# Substitutions in a minibinder against a bacterial nucleotidyl transferase domain protein

The target was a bacterial polymerase nucleotidyl transferase domain-containing protein.

Target sequence: MMTKTFVLNFLSSHKQLLKEKYDVEKIGLFGSYATDNQKESSDIDIIVQMPSDFDKYYDLKEFLETKLEKRVDLGLEKNLRKLIENKVKNEIIYV

Starting binder sequence: MSEELRKAIEDLIVRMARKMAEKPRKIPEFVTVEAVRQFFPDVSEEEIKEVLAEVEKKYKGLRLVYEPDKGRYGVEPLYNNPEAIKPQ

The predicted pose of the binder on its target:
Amino acid sequence: MMTKTFVLNFLSSHKQLLKEKYDVEKIGLFGSYATDNQKESSDIDIIVQMPSDFDKYYDLKEFLETKLEKRVDLGLEKNLRKLIENKVKNEIIYV
Amino acid sequence: MSEELRKAIEDLIVRMARKMAEKPRKIPEFVTVEAVRQFFPDVSEEEIKEVLAEVEKKYKGLRLVYEPDKGRYGVEPLYNNPEAIKPQ
């Protein structure tokens, strides 16, 4: 039911709102949803480029979880670049 | 770690928990090691776990939780009331 295409279309269609409300400059999907290996219990792995602002980070996470009705693992891009392996880099789909 | 850094981590954990307690959540969530590390990326997982455990002991209205299937550790508010989270 919840698919890679659904999540990507959702993120793409909300890109302007995310920028205006949460200062999101880039947003992408990775992990099991990006590789079509998700299970019903899988969290949606999303990476964003945005300020390190806790209130905006939490509000964005809550917005995504409310709209997608699934738990979202939200990562700040700046924190993942040092630890990103080649496999993970190839799995990130930015909208 | 320094006392200033420990305090900063503790303050963030409490802020996160209070925001979660502001209203009922359709998707259950708790303050995780990973969420805290987004704002303290140079602090180890084990150090964050220690502060989470200390916060749960120091504050009313919180409970430690563990998701073994994802290996996640954290605290959650017991009530939908930020004011219930306060020092013992």

Every structure and every effect on binding described here was predicted by computer, and none was measured.

## The first helix and the loop after it

Round 1 changed binder Lys19 to Tyr and Arg25 to Lys. Lys19, in the first helix, had rested against target Phe54 and Tyr58 and formed salt bridges with Asp55 and Asp59. Arg25, in the following loop, had bonded to target Tyr58 and Glu62. The variant ranked far worse. It could not be placed reliably on the target, perhaps because tyrosine cannot supply the charge that paired with the aspartates.

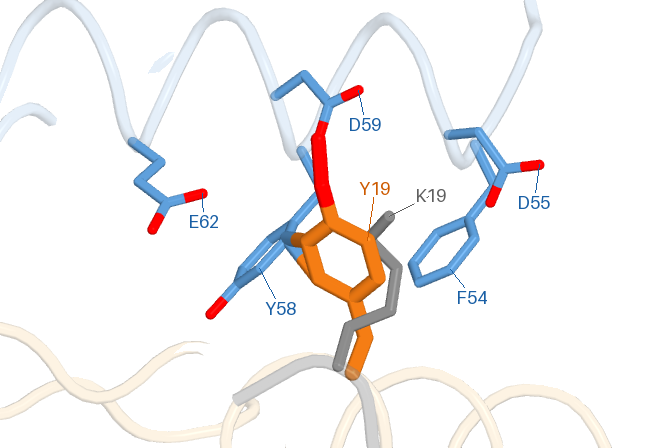
Lys19 to Tyr, with the old side chain gray, the new one orange, and target Phe54, Asp55, Tyr58, Asp59 and Glu62 blue. Only one of the repeated predictions is pictured each time, with dashes for its possible hydrogen bonds; some don't hold up in repeat predictions, and the text doesn't count them.

In round 2, binder Met16, which lay against target Phe54, became Glu. This was predicted to be damaging. The glutamate touched target Phe54 and Tyr58 but sat near Asp55, while binder Arg15 and Lys19 lost their aromatic contacts. A negative charge probably suits this oily, acid-bordered patch poorly.

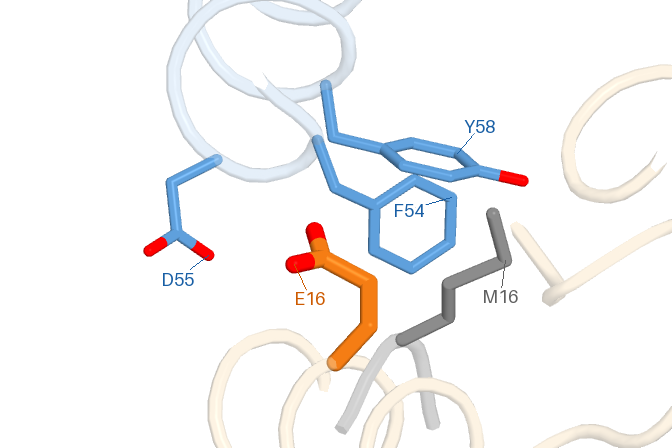
Met16 to Glu beside target Phe54, Asp55 and Tyr58.

Round 3 combined Ile27 to Glu with Arg72 to Asn. Binder Ile27 had nestled against target Glu69, Lys70 and Arg71, and Arg72, in the binder's second strand, had paired with target Asp43 and Asp73. The design ranked worse. Glu27 formed a salt bridge with target Arg71, but binder Glu67 lost its own, and Asn72 found no steady partner. The new bridge apparently did not repay these losses.

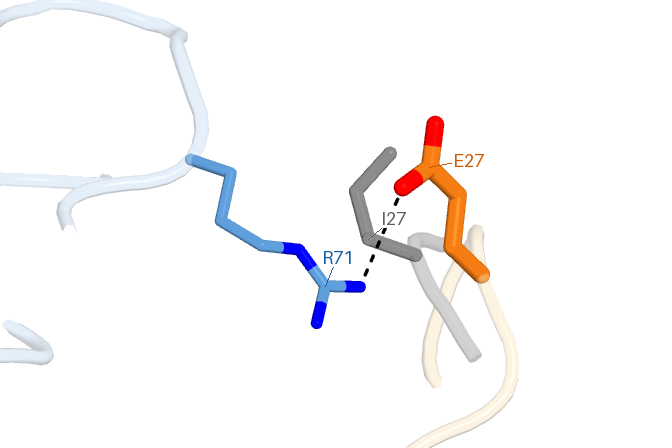
Ile27 to Glu near target Arg71, with the old binder superimposed on the new pose.

Round 4 tried Arg15 to Phe with Arg25 to Lys. Binder Arg15 had touched target Phe54 and paired with Asp55, while Arg25 had held target Tyr58 and Glu62. The pair ranked worse. Lys25 kept both partners, whereas Phe15 kept only target Phe54, making the lost salt bridge a plausible cause.

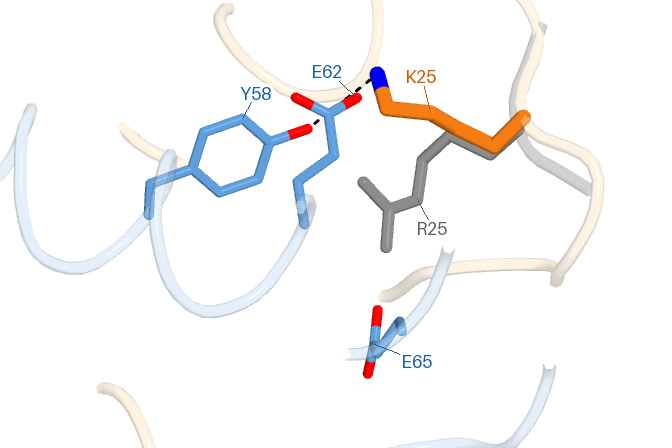
Arg25 to Lys with target Tyr58, Glu62 and Glu65.

## The loops and their neighbours

Round 5 changed binder Lys23, salt-bridged to target Glu62, to Val, and binder Pro41, which touched target Asn79, to Gln. Together they were predicted to be damaging. Gln41 gained hydrogen bonds to target Asn79 and Lys82, but Val23 made no lasting contact. Losing either the charge or proline's rigidity may have outweighed the gains.

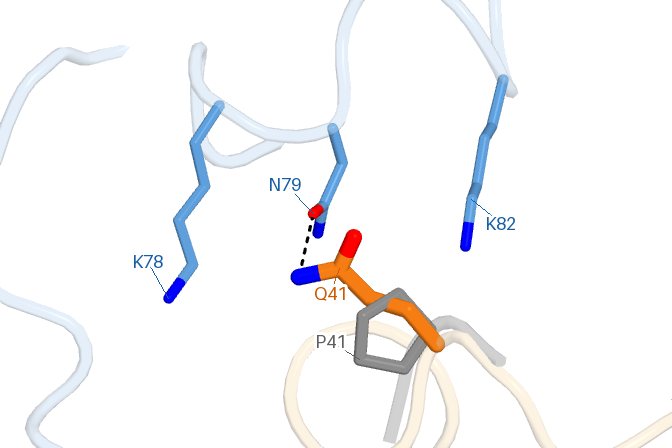
Pro41 to Gln beside target Lys78, Asn79 and Lys82.

Round 6 paired Lys23 to Arg, opposite target Glu62, with Ile27 to Glu, where isoleucine had covered target Glu69 through Arg71. The result ranked worse. Arg23 kept its salt bridge and Glu27 paired with target Arg71, but the bridges from binder Glu67 to target Arg71 and binder Arg72 to target Asp43 disappeared. The binder's two glutamates may have competed for one partner.

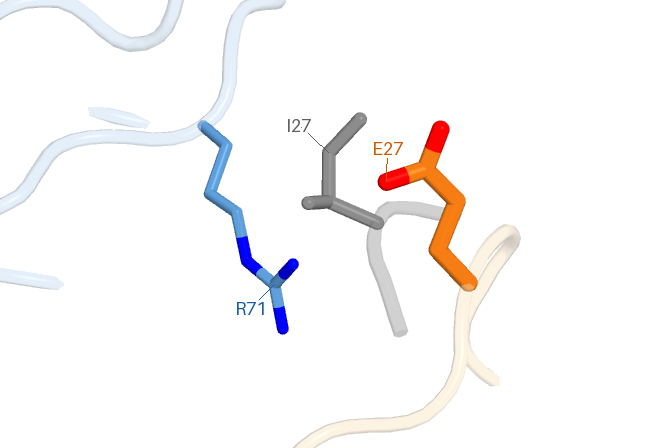
Ile27 to Glu and target Arg71, with the old binder overlaid on the new pose.

In round 7, binder Arg15 became Leu and Ile27 became Ala. The arginine had engaged target Phe54 and Asp55, and the isoleucine the target's Glu69 to Arg71 loop. This ranked far worse, and no dependable bound arrangement emerged. Weakening two separate anchors at once was a possible cause.

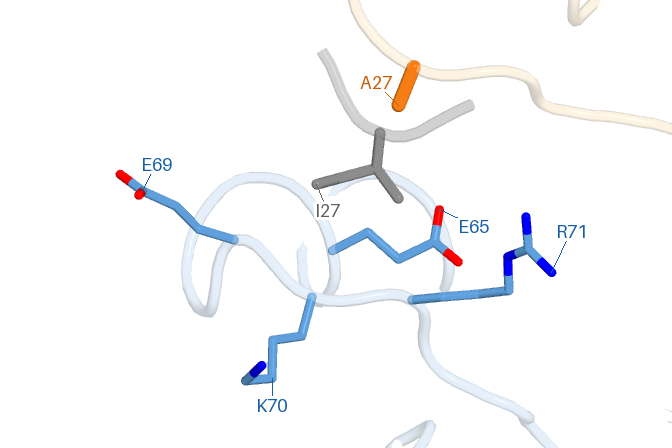
Ile27 to Ala, superimposed on the earlier design's pose, with target Glu65, Glu69, Lys70 and Arg71.

Round 8 changed binder Ile27, on that same target loop, to Gln, and binder Lys70, which touched target Asp43, to Asn. The substitutions were predicted to be damaging. Gln27 only grazed target Arg71 and Asn70 had no steady contact, suggesting that neither amide replaced the original packing.

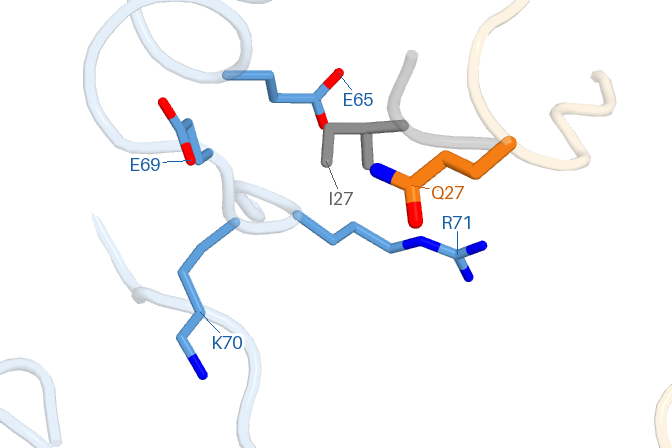
Ile27 to Gln facing target Glu65, Glu69, Lys70 and Arg71.

## The two helices and the surrounding contacts

Round 9 introduced Lys19 to Arg and Glu34 to Gln. Binder Lys19 had contacted target Phe54, Tyr58, Asp55 and Asp59, while Glu34, in the binder's second helix, had no steady partner. The design ranked better, and both substitutions were carried forward. Arg19 kept the same partners and Gln34 brushed target Asp73. Arginine's broader charged group may span the aspartates better, or removing an acid near Asp73 may have helped.

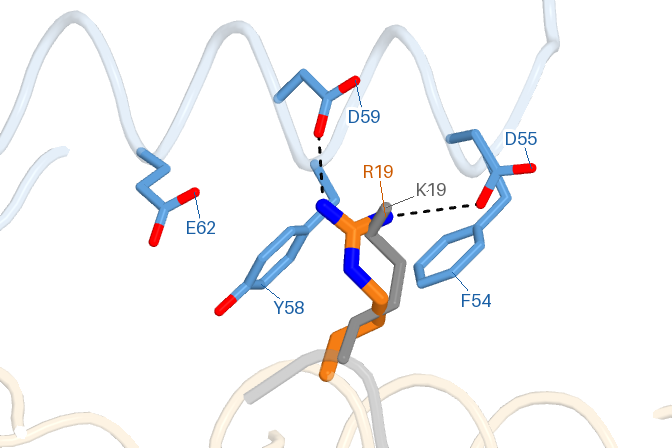
Lys19 to Arg among target Phe54, Asp55, Tyr58, Asp59 and Glu62.

Round 10 changed binder Pro28, which had a backbone hydrogen bond with target Arg71, to Asn, and binder Arg37, which leaned on target Leu83, to Gln. It ranked worse than the best design so far. Asn28 kept the bond, but Gln37 left Leu83, and binder Arg25 lost target Tyr58 and Glu62. A rearranged loop or the lost packing could have been responsible.

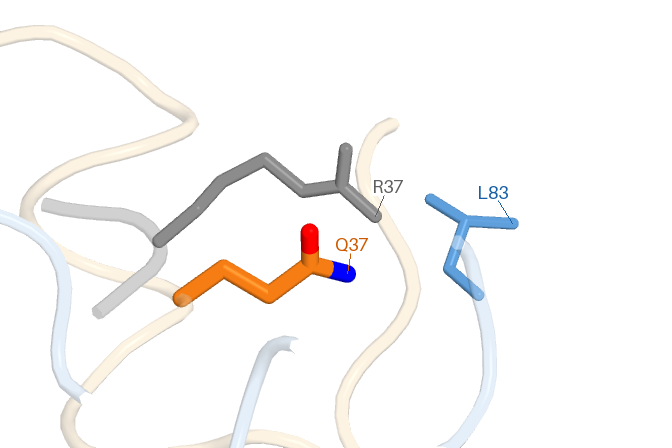
Arg37 to Gln near target Leu83.

Round 11 combined Lys23 to Arg with Glu67 to Trp, in the binder's first strand. The old residues had formed salt bridges with target Glu62 and Arg71, respectively. The combination was predicted to be damaging. Arg23 preserved its bridge, while Trp67 merely lay against Arg71, probably a poor exchange for a charge pair.

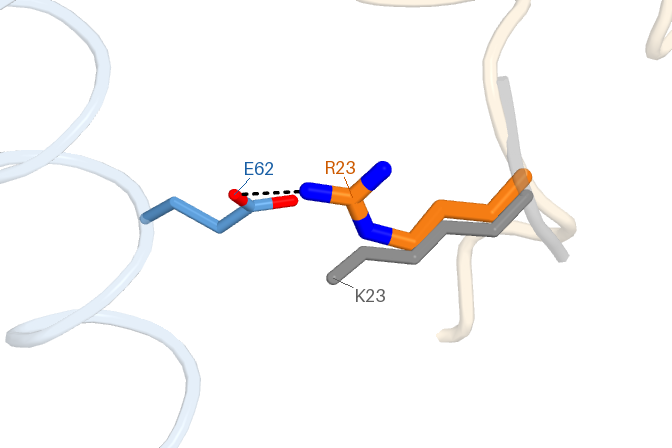
Lys23 to Arg opposite target Glu62.

Round 12 tried Arg15 to Trp and Met20 to Ile. Binder Arg15 had engaged target Phe54 and Asp55, and Met20 had touched target Tyr58. The variant ranked worse. The new residues reached the same partners without the salt bridge, and binder Met16 and Arg19 lost target Phe54. The bulky ring may have displaced its neighbours.

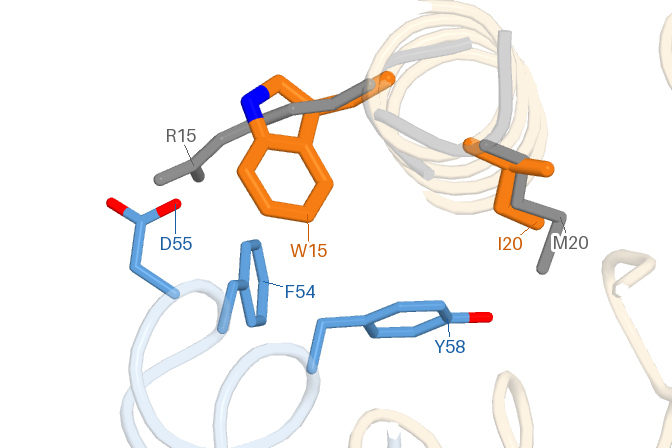
Arg15 to Trp and Met20 to Ile against target Phe54, Asp55 and Tyr58.

## Around target Lys61, Glu65 and Arg71

Round 13 changed both binder Glu29 and Phe39 to Met. Glu29 had paired with target Lys61 while lying near Glu65, and Phe39 had sat against target Ser52, Phe54 and Tyr57. The pair was predicted to be tolerated, ranking about the same, and was not kept. Met29 touched target Tyr58, Lys61 and Glu62, and Met39 retained target Phe54 and Tyr57. A gain at one site could have masked a loss at the other.

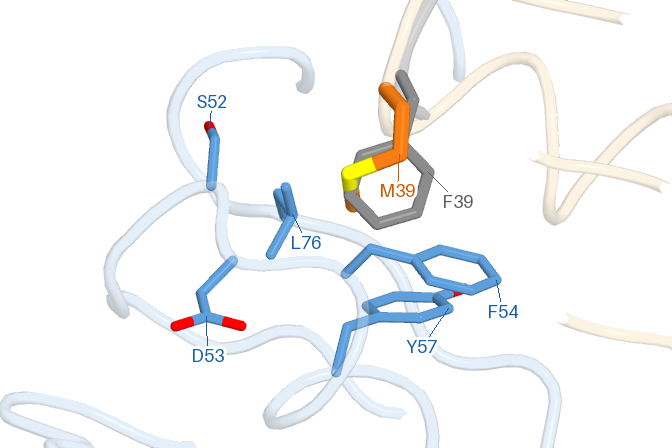
Phe39 to Met with target Ser52, Asp53, Phe54, Tyr57 and Leu76.

In round 14, binder Glu29, still bridged to target Lys61 and close to Glu65, became Ser. This was predicted to be advantageous and became the best design so far. Ser29 hydrogen-bonded to Lys61. It likely relieved repulsion from Glu65 while keeping a polar link that methionine had not offered.

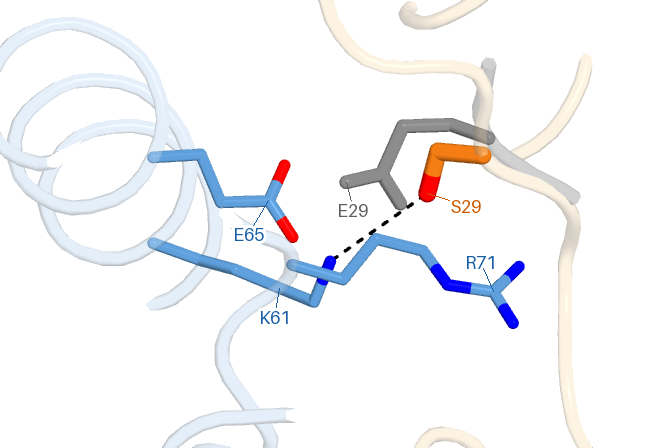
Glu29 to Ser near target Lys61, Glu65 and Arg71.

Round 15 brought Glu10 to Ala and Pro28 to Arg. Binder Glu10, in the first helix, had no steady target contact, and Pro28 by then only skimmed target Arg71. The design ranked better, and both substitutions were kept. Neither new residue added a contact, although binder Ser29 gained a hydrogen bond to target Glu65 and binder Lys26 lost its bridge to target Glu69. These contacts did not clearly explain the improvement.

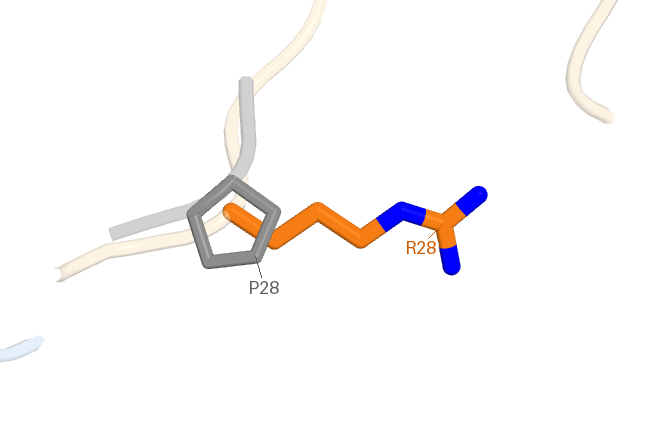
Pro28 to Arg, with no target residue near enough to be drawn.

Round 16 changed only binder Ile27, still seated against target Glu69, Lys70 and Arg71, to Glu. It ranked far worse. Glu27 made just a glancing contact with target Glu65, and binder Arg25 lost its bonds to target Tyr58 and Glu62. In keeping with the earlier variants, isoleucine's nonpolar bulk appeared to hold this loop in place.

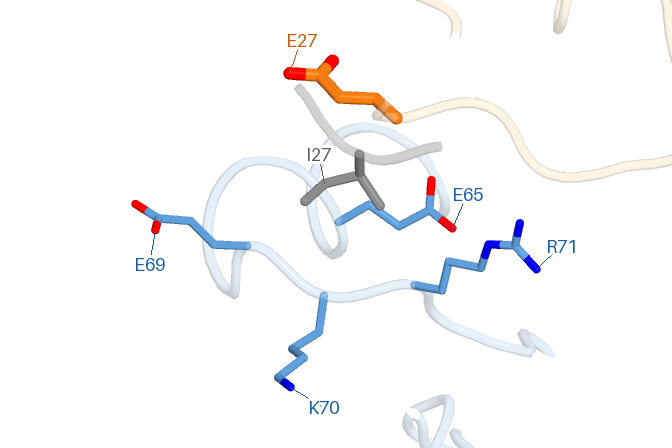
Ile27 to Glu beside target Glu65, Glu69, Lys70 and Arg71.

Round 17 changed binder Arg25 to Tyr. The arginine had hydrogen-bonded to target Tyr58 and paired with Glu62 and Glu65, despite nearby Lys61. The substitution was predicted to be damaging. Tyr25 kept the hydrogen bond and touched Glu62, so the missing salt bridges were the likely cost.

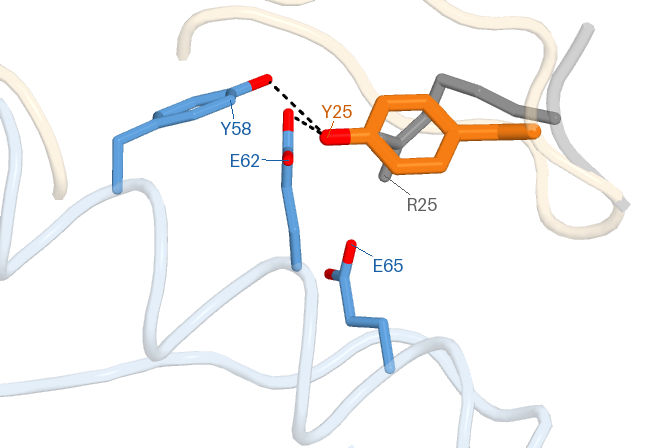
Arg25 to Tyr with target Tyr58, Glu62 and Glu65.

Round 18 shortened binder Glu67, the salt-bridge partner of target Arg71, to Asp. The design ranked worse. Asp67 had no stable contact, and binder Lys70 lost its bonds to target Ser41 and Asp43. Reach seemed to matter here as well as charge.

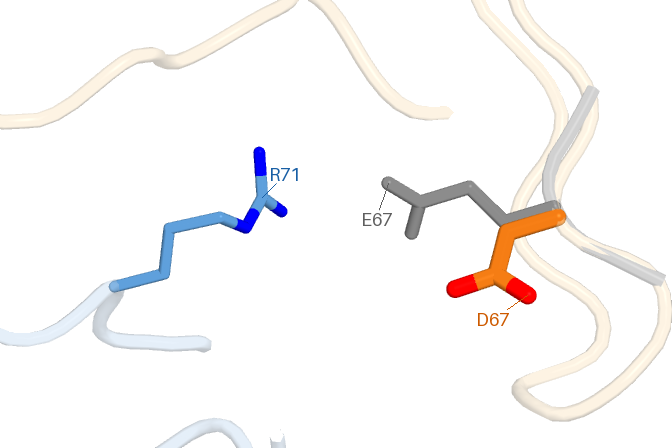
Glu67 to Asp near target Arg71.

## Opposite target Glu62 and Leu83

Round 19 combined Lys23 to Arg with Arg37 to Leu. Binder Lys23 had been only lightly touching target Glu62, and Arg37 had rested on target Leu83. The variant ranked far worse. Arg23 formed a salt bridge with Glu62 and Leu37 stayed on Leu83, while binder Gln38 lost a hydrogen bond to target Asn79 and binder Arg72 approached the like-charged target Arg71. These modest shifts did not readily explain so large a drop.

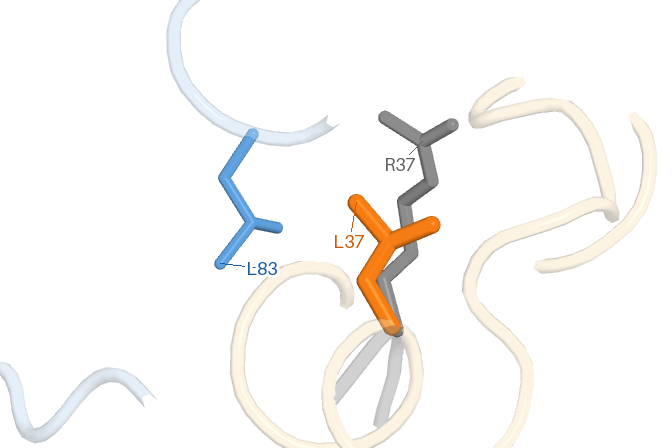
Arg37 to Leu beside target Leu83.

## The whole interface

The best design overall came from round 15 and ranked far better than the start, with a confidently predicted interface. It carried Glu10 to Ala, Lys19 to Arg, Pro28 to Arg, Glu29 to Ser and Glu34 to Gln, of which only the serine was tested alone.

Final binder sequence: MSEELRKAIADLIVRMARRMAEKPRKIRSFVTVQAVRQFFPDVSEEEIKEVLAEVEKKYKGLRLVYEPDKGRYGVEPLYNNPEAIKPQ

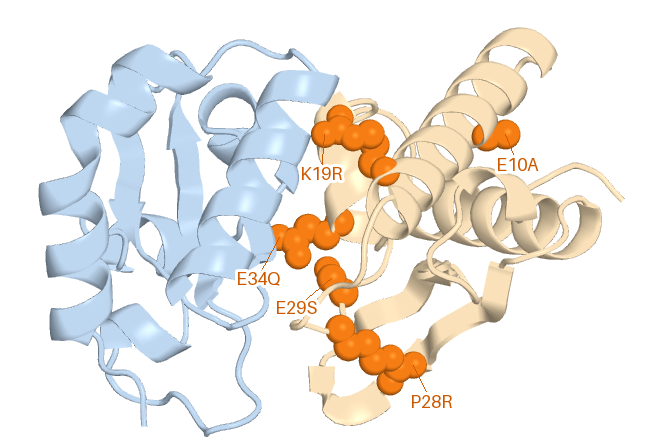
The final complex, with the target pale blue, the binder pale orange and the side chains that differ from the start as orange spheres.

The predictions favor a binder that covers target Phe54, Tyr57 and Tyr58 with nonpolar side chains, here Leu12, Met16, Met20 and Phe39. Long positive side chains border that patch, with binder Arg15 and Arg19 facing target Asp55 and Asp59, and binder Arg25 facing target Glu62 and Glu65. The favored binder loop has isoleucine at position 27 and a small, neutral hydrogen-bonding residue at 29. Further out, binder Glu67 reaches target Arg71, binder Lys70 and Arg72 pair with target Asp43 and Asp73, and binder Gln38, never varied, bonds to target Leu76 and Asn79.

The predictions most directly disfavor an acid at binder position 16 or 27, tyrosine at 25 and a shorter acid at 67. Hydrophobic replacements for Arg15, arginine at 23 and lysine at 25 also appeared only in designs that ranked worse, but always alongside another substitution, so the case for avoiding them is less certain.